Biochemist: Which surface of this PepSY domain-containing protein from Rhodobacterales does the nanobody cover? Both chains are numbered sequentially, without an antibody scheme.

Target: MTDQNPPDDPAPLVTRDESGFTVDATLIAQGLDLPLHAIARAMSTGAITTRHERGEGEDEGRFRLNFLYRGRTFRLTVDGEGRIISQARFGAAPE

Starting nanobody: QVQLQESGGGSVQAGGSLKLSCAASGRTFSIYVMGWFRQAPGQDREFVATINRGGSTYYADSVKGRFTISRDNAKNTGYLQMNSLKPEDTAVYYCAAGFRAGDSGILVIHYWGQGTQVTVSS

Co-folded model of the target and the binder:
């Protein structure tokens, strides 16, 4: 039985503005397989870290937004407006 | 768990002003970055303004100089003062709360309000 991520959020889950990218925490919670309230705590304590990569060459105009938690990485590949091109997960859950 | 409720929306003529409020329920309101976003019909939701925990503010170019974001942590309330309103400002305005990842990192939104309509007629 396979459910797709619900498309019922009427707003984009990733956007870009002058201060950078904005990401809805529900997407990160799904990507890291954590409850939403754990995302808030992990961010406030620094247990989730992020890396921001700019694409070059044939990936120019694309960005990777990486969310790292205890050996796990959730990666979003987005365009310059924040539209999601792909998602990937790496690593194993720490427990 | 934080619930956000906007108020202060309505209809005004171009050149007018409105002040939106975002009331938050929860003991940890002061730890969040607060923001305002808006969505006009047929368009993607767009950033309007944010205010960090320490009071630093950021604005979209389209509202800079006309809108002022502020917060009162003692009252668990954020505000958006909107001056010199234009018909292009017509949208549903959403309050948001979240964290910035890292020093200058990505803004991660945890909570959204229900939205309040702002209509600016010429």
């Amino acid at each position: 039985m396979t459910d797709q991520n619900p498309p019922d959020d009427p707003a984009p889950l990733v956007t870009r503005d002058e201060s950078g990218f904005t990401v809805d925490a529900t997407l990160i919670a799904q990507g890291l397989d954590l409850p939403l309230h754990a995302i808030a705590r992990a961010m406030s304590t620094g247990a989730i870290t992020t890396r921001h990569e700019r694409g070059e060459g044939e990936d120019e105009g694309r960005f990777r937004l990486n969310f790292l938690y205890r050996g796990r990485t959730f990666r979003l590949t987005v365009d310059g407006e924040g539209r999601i091109i792909s998602q990937a997960r790496f690593g194993a859950a720490p427990e | 768990q934080v619930q956000l409720q906007e108020s202060g929306g309505g209809s005004v003529q171009a050149g007018g002003s409105l002040k939106l409020s975002c009331a938050a329920s929860g003991r940890t309101f002061s730890i969040y970055v607060m923001g305002w976003f808006r969505q006009a019909p047929g368009q993607d939701r767009e950033f309007v303004a944010t205010i960090n925990r320490g009071g630093s503010t950021y604005y979209a170019d389209s509202v800079k100089g006309r809108f002022t974001i502020s917060r009162d942590n003692a009252k668990n309330t954020g505000y958006l003062q909107m001056n010199s309103l234009k018909p292009e400002d017509t949208a549903v305005y959403y309050c948001a709360a979240g964290f910035r990842a890292g020093d200058s990192g990505i803004l991660v939104i945890h909570y959204w309000g229900q939205g309040t309509q702002v209509t600016v007629s010429s």

Structural biologist: It covers the target's strand from Phe21 to Asp24, the preceding loop, and a neighboring patch that includes Ile28, Met43, Leu65 and Phe67. The binder's CDR3 loop pairs with that strand and reaches over the patch, while CDR2 and framework residues add contacts alongside. These structures and the binding effects we discuss, however plausible, are predictions rather than measurements.

Biochemist: What does Ile109Arg do in the binder's CDR3?

Structural biologist: Ile109 rests against target Thr22 and makes backbone hydrogen bonds with target Val23 and Ala25. With arginine, predicted affinity falls sharply. No reliable binding pose emerges, perhaps because a long, charged side chain fits poorly against the strand. The starting design remains the current lead.

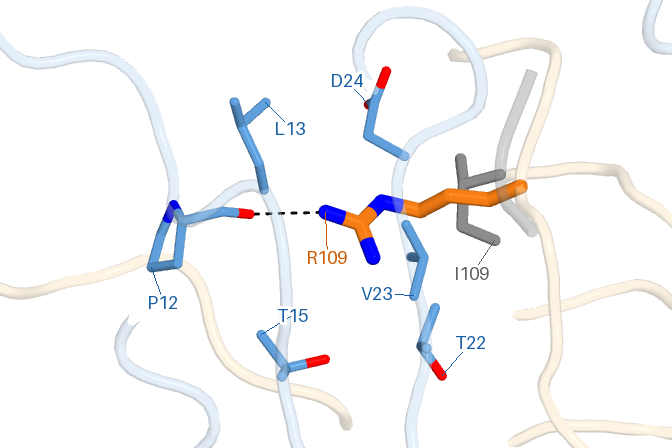
Ile109Arg near target Thr22, Val23 and Asp24, with the old side chain gray, the new one orange and target residues blue. Each close-up shows one of several predicted models, with close polar atoms joined by dashes; the text follows the consensus of the predictions, so the two can differ.

Biochemist: And Ala101Met, in the same loop?

Structural biologist: Ala101 touches target Met43 and Thr50. Predicted affinity rises greatly, making this variant the current lead. Methionine keeps both partners, and binder Asp103 gains packing and hydrogen bonds with target Thr50. The longer nonpolar side chain probably fills space that alanine leaves empty.

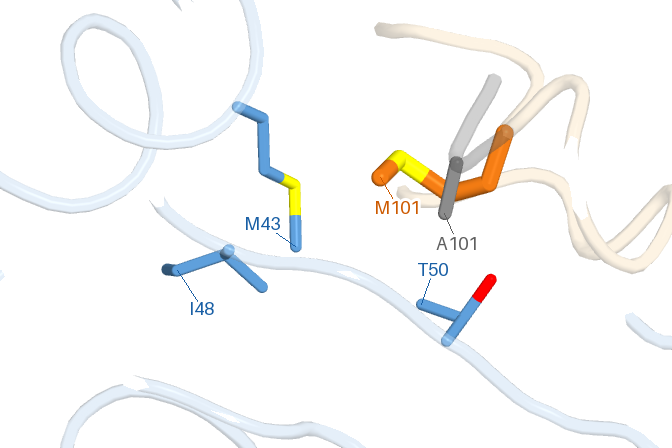
Ala101Met beside target Met43, Ile48 and Thr50.

Biochemist: With Met101 carried forward, what about Asp103Glu plus His110Gln?

Structural biologist: Asp103 contacts target Thr49 as well as Thr50, while His110, further along CDR3, lies against target Ala25, Ile39 and Ala40. The pair makes predicted affinity fall. Glu103 has no lasting partner, and Gln110 hydrogen-bonds to the target backbone at Leu36 and Ala40 but loses the packing against Ala25 and Ile39. Either substitution could be responsible.

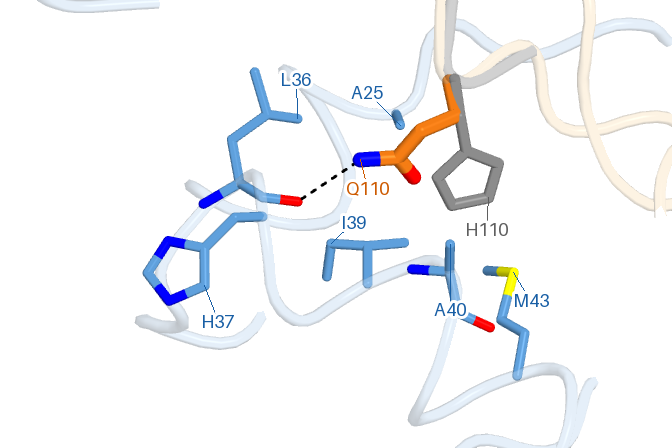
His110Gln among target Ala25, Leu36, Ile39 and Ala40.

Biochemist: How does Val108Thr fare with Ile109Met?

Structural biologist: Binder Val108 nestles among target Ala25, Ile28 and Met43, next to binder Ile109 on the paired strand. There is a large fall in predicted affinity, with no dependable pose. A hydroxyl in that nonpolar patch may be costly, as may losing isoleucine's branched shape, but this variant cannot separate the two.

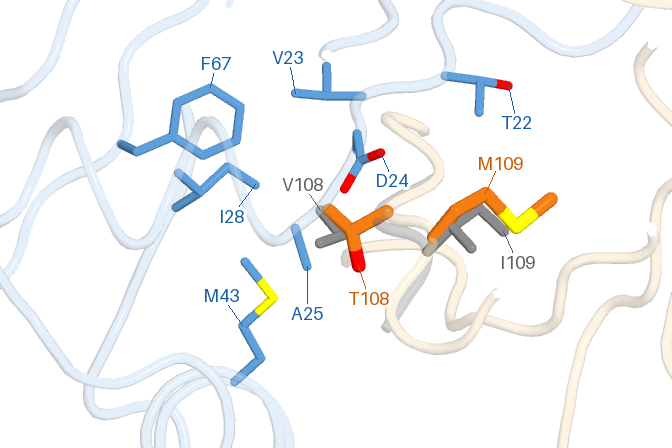
Val108Thr and Ile109Met with target Thr22, Ala25, Ile28 and Met43.

Biochemist: What happens with Tyr59Arg in CDR2?

Structural biologist: Tyr59 only grazes target Glu18. Predicted affinity is about the same, so the current lead stays. Arginine finds no steady partner despite that nearby acid, and binder Arg45 loses contact with target Ala11. The position seems peripheral.

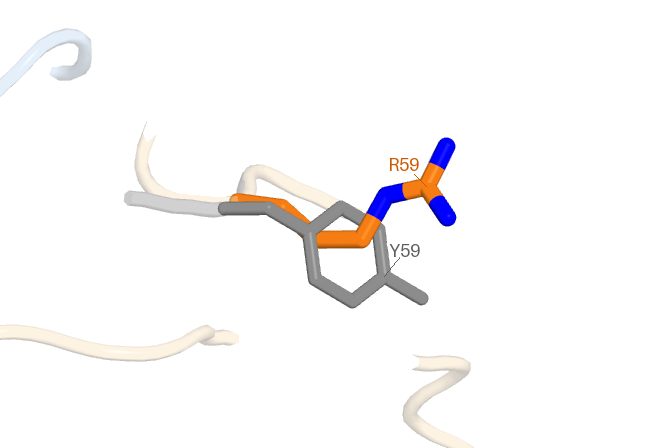
Tyr59Arg, with no target residue close enough to draw.

Biochemist: Back in CDR3, what about Gly105Tyr with Leu107Trp?

Structural biologist: Gly105 brushes target Ser19 and Phe21. Leu107 pairs its backbone with target Phe21 and Val23 and leans on Thr22. Predicted affinity hardly moves, and neither substitution is kept. Trp107 preserves leucine's contacts, while Tyr105 hydrogen-bonds to target Arg16 and the Phe21 backbone and lies against Gly20, Phe21 and His52. However, the pose shifts and some contacts with target Asp17, Glu18 and Thr50 disappear, possibly offsetting the gains.

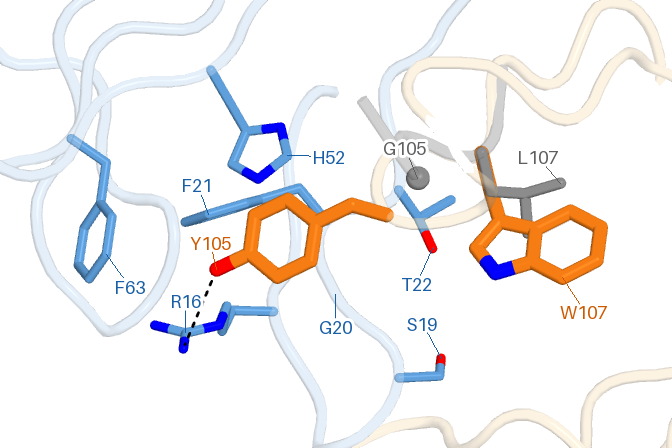
Gly105Tyr and Leu107Trp near target Arg16, Phe21, Thr22 and His52.

Biochemist: What does Asp103His do alone?

Structural biologist: Asp103 touches target Thr49 and hydrogen-bonds to both the side chain and backbone of target Thr50. Predicted affinity holds level, and the current lead stands. Histidine makes no persistent contact, binder Ser104 leaves target Arg51, and binder Met101 reaches target Ile48. The aspartate's bonds look dispensable, perhaps because water serves those groups nearly as well.

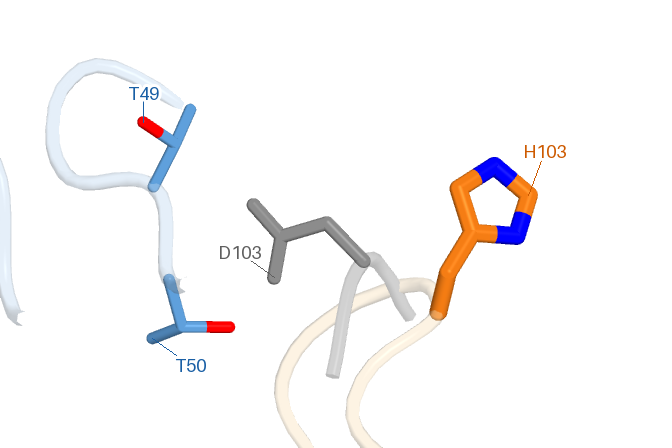
Asp103His beside target Thr49 and Thr50.

Biochemist: And Ile109Gly?

Structural biologist: That removes the side chain resting on target Thr22. Predicted affinity falls steeply, and the binder cannot be placed with confidence. Glycine offers no side-chain packing and frees the backbone, which could undermine strand pairing.

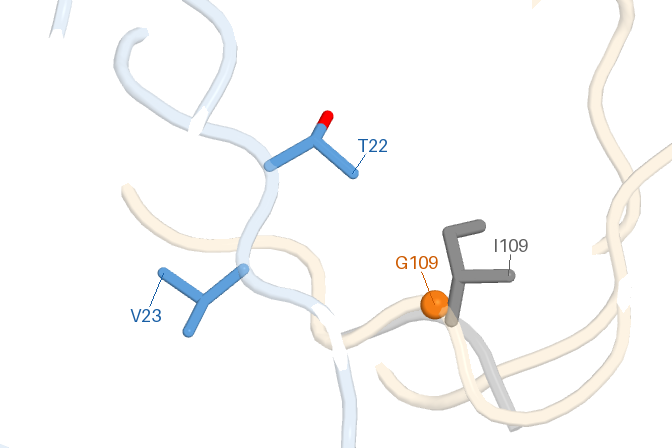
Ile109Gly opposite target Thr22 and Val23.

Biochemist: How about Ser104Met in CDR3?

Structural biologist: Ser104 hydrogen-bonds to target Thr50 and also touches Arg51. The variant leaves predicted affinity essentially unchanged and is set aside. Met104 merely skims target Ser19. Binder Asp103 loses its bonds to target Thr50, but the backbone of binder Gly102 gains one, suggesting that this stretch can rearrange to compensate.

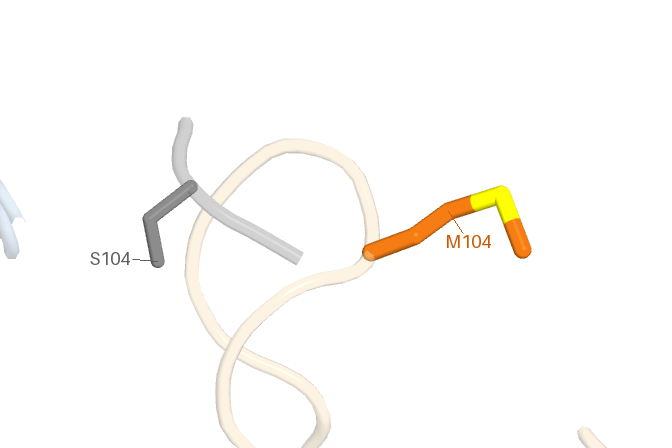
Ser104Met, with the old binder laid onto the new pose and no target residue near enough to draw.

Biochemist: What comes of Tyr58Phe together with Ile109Ala?

Structural biologist: Tyr58, in CDR2, sits against target Ser19, and Ile109 against target Thr22. Here predicted affinity falls. Phe58 contacts target Glu18 instead, while Ala109 keeps the backbone bonds but loses the Thr22 packing. That loss is a plausible cause, though the pair alone cannot establish it.

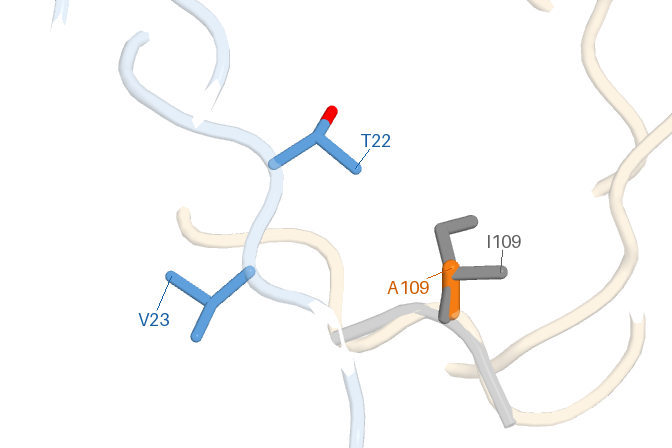
Ile109Ala from the paired substitution, near target Thr22 and Val23.

Biochemist: And Leu107Asn with Ile109Thr?

Structural biologist: Both original residues pair with the target strand and flank its Thr22. Predicted affinity falls a long way. The backbone bonds survive, and Asn107 still touches Thr22 while adding a hydrogen bond to target Ser19. But Thr109 loses Thr22, and binder Ile106 loses target Val23. New hydrogen bonds apparently cannot replace nonpolar packing here, although each substitution's share is unknown.

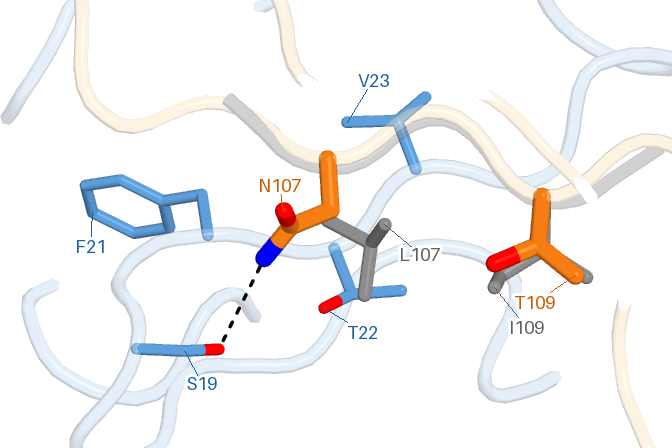
Leu107Asn and Ile109Thr along target Ser19, Phe21, Thr22 and Val23.

Biochemist: What about Ile109Ala by itself?

Structural biologist: Again the isoleucine against target Thr22 is shortened, now with binder Tyr58 intact. Predicted affinity falls, so this substitution suffices to explain the direction of the Tyr58Phe pair. Alanine retains the backbone bonds to target Val23 and Ala25 without reaching Thr22. It costs less than glycine or arginine, probably because it neither loosens the backbone as much nor introduces a charge.

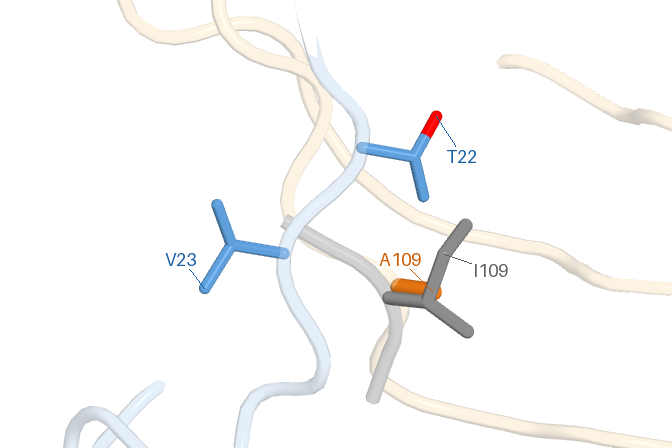
Ile109Ala beside target Thr22 and Val23.

Biochemist: How does Leu107Thr compare with the current lead?

Structural biologist: Leu107 supplies packing against target Thr22 and backbone bonds to target Phe21 and Val23. The result is a fall in predicted affinity. Threonine keeps the bonds but loses the packing, and a new salt bridge from binder Lys64 to target Glu18 does not make up the difference. Since the variant with tryptophan here holds level, nonpolar bulk may be what counts.

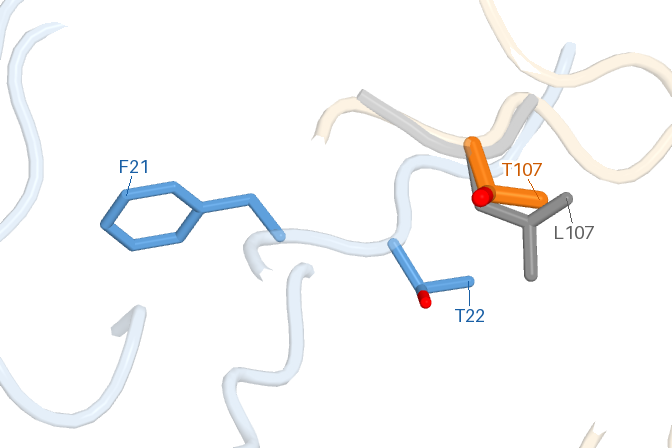
Leu107Thr next to target Phe21 and Thr22.

Biochemist: What does Ser104Arg do?

Structural biologist: It replaces the serine that contacts target Thr50 and Arg51. Predicted affinity stays about where it is, and serine is retained. Arg104 lies against target His52, and binder Gly102 again takes over from Asp103 in bonding to target Thr50. As with methionine, the loop seems able to accommodate a long side chain.

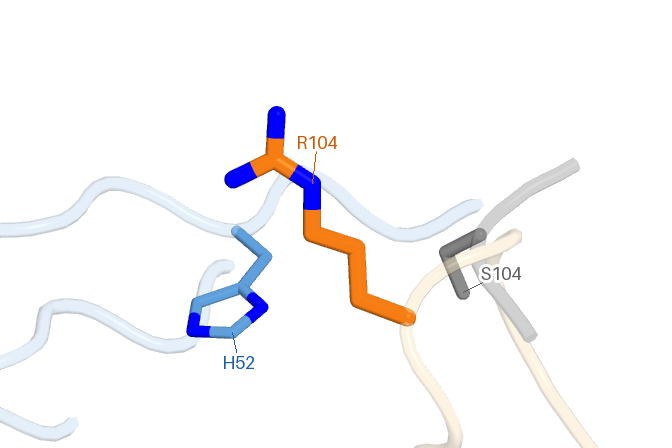
Ser104Arg near target His52, with the old binder laid onto the new pose.

Biochemist: And Ile106Lys, also in CDR3?

Structural biologist: In the current lead, Ile106 sits among target Val23, Leu65 and Phe67. Predicted affinity falls heavily. There is no trustworthy pose to inspect, but burying a charge among those hydrophobic side chains is likely to be expensive.

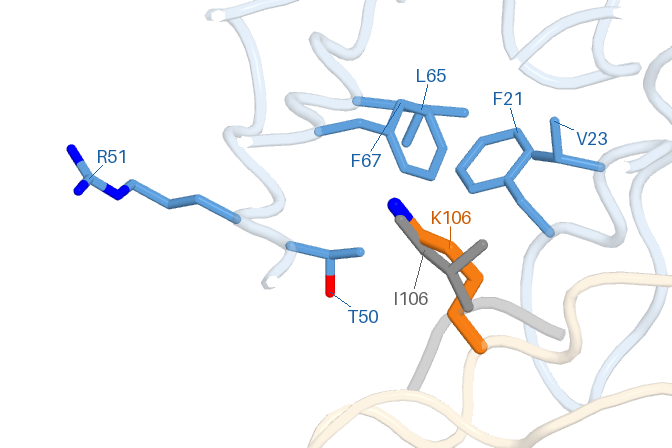
Ile106Lys amid target Phe21, Val23, Leu65 and Phe67.

Biochemist: What about Arg100Trp combined with Gly105Val?

Structural biologist: Both CDR3 residues make only glancing contact, Arg100 with target Ser19 and Gly105 with target Ser19 and Phe21. Predicted affinity rises, and both substitutions join the current lead. Trp100 still only brushes Ser19, whereas Val105 forms a backbone hydrogen bond with Phe21 and rests on target His52. Binder Met101 also reaches target Ile48. Valine favors strand geometry and may extend the pairing, but neither substitution is isolated, so neither can take the credit.

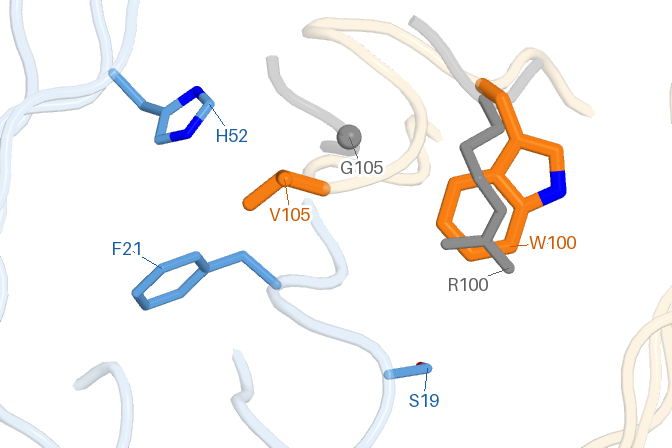
Arg100Trp and Gly105Val with target Ser19, Phe21 and His52.

Biochemist: On that background, what do Val33Thr and Tyr58Lys do?

Structural biologist: Neither Val33 in CDR1 nor Tyr58 in CDR2 has a steady target contact in the current lead. With this pair, predicted affinity rises, and both are kept. Thr33 makes no lasting contact either, and Lys58 only just reaches target Ser19. The contacts do not explain the gain.

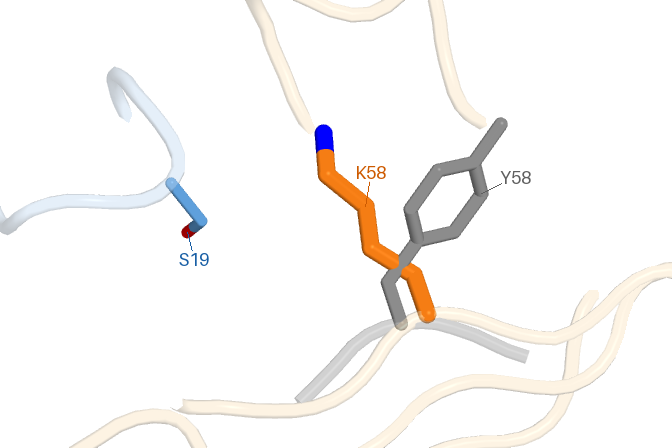
Tyr58Lys near target Ser19.

Biochemist: Which design is best overall?

Structural biologist: That one, whose predicted affinity is far above the starting design's and whose interface is modelled with confidence. It carries Val33Thr, Tyr58Lys, Arg100Trp, Ala101Met and Gly105Val.

Final nanobody: QVQLQESGGGSVQAGGSLKLSCAASGRTFSIYTMGWFRQAPGQDREFVATINRGGSTKYADSVKGRFTISRDNAKNTGYLQMNSLKPEDTAVYYCAAGFWMGDSVILVIHYWGQGTQVTVSS

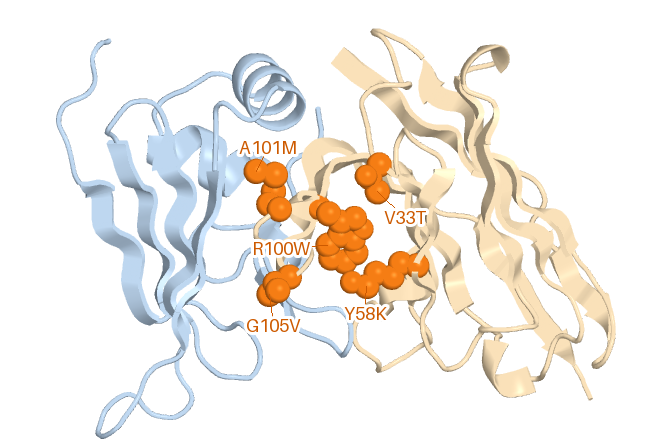
The whole final complex, with the target pale blue, the binder pale orange and side chains that differ from the start as orange spheres.

Biochemist: So what does this target want from a binder?

Structural biologist: The predictions favor a CDR3 whose backbone at positions 105, 107 and 109 pairs with target Phe21, Val23 and Ala25. That stretch does best with nonpolar side chains: a bulky one such as leucine at 107, isoleucine at 109, Ile106 facing target Leu65 and Phe67, and Val108 facing target Ala25, Ile28 and Met43. Binder Met101, against target Met43, Ile48 and Thr50, gives the clearest single gain. Binder Phe99 and His110 cover the helix around target Ala40, though their individual contributions are untested. The binder's Trp100 with Val105, and Thr33 with Lys58, are supported only as pairs.

Binder positions 59, 103 and 104 tolerate the single substitutions tried, without benefit. The predictions argue against positive charge at 106 or 109, against shrinking 107 or 109, and, less directly, against polar replacements across 107 to 109, even when these bring extra hydrogen bonds.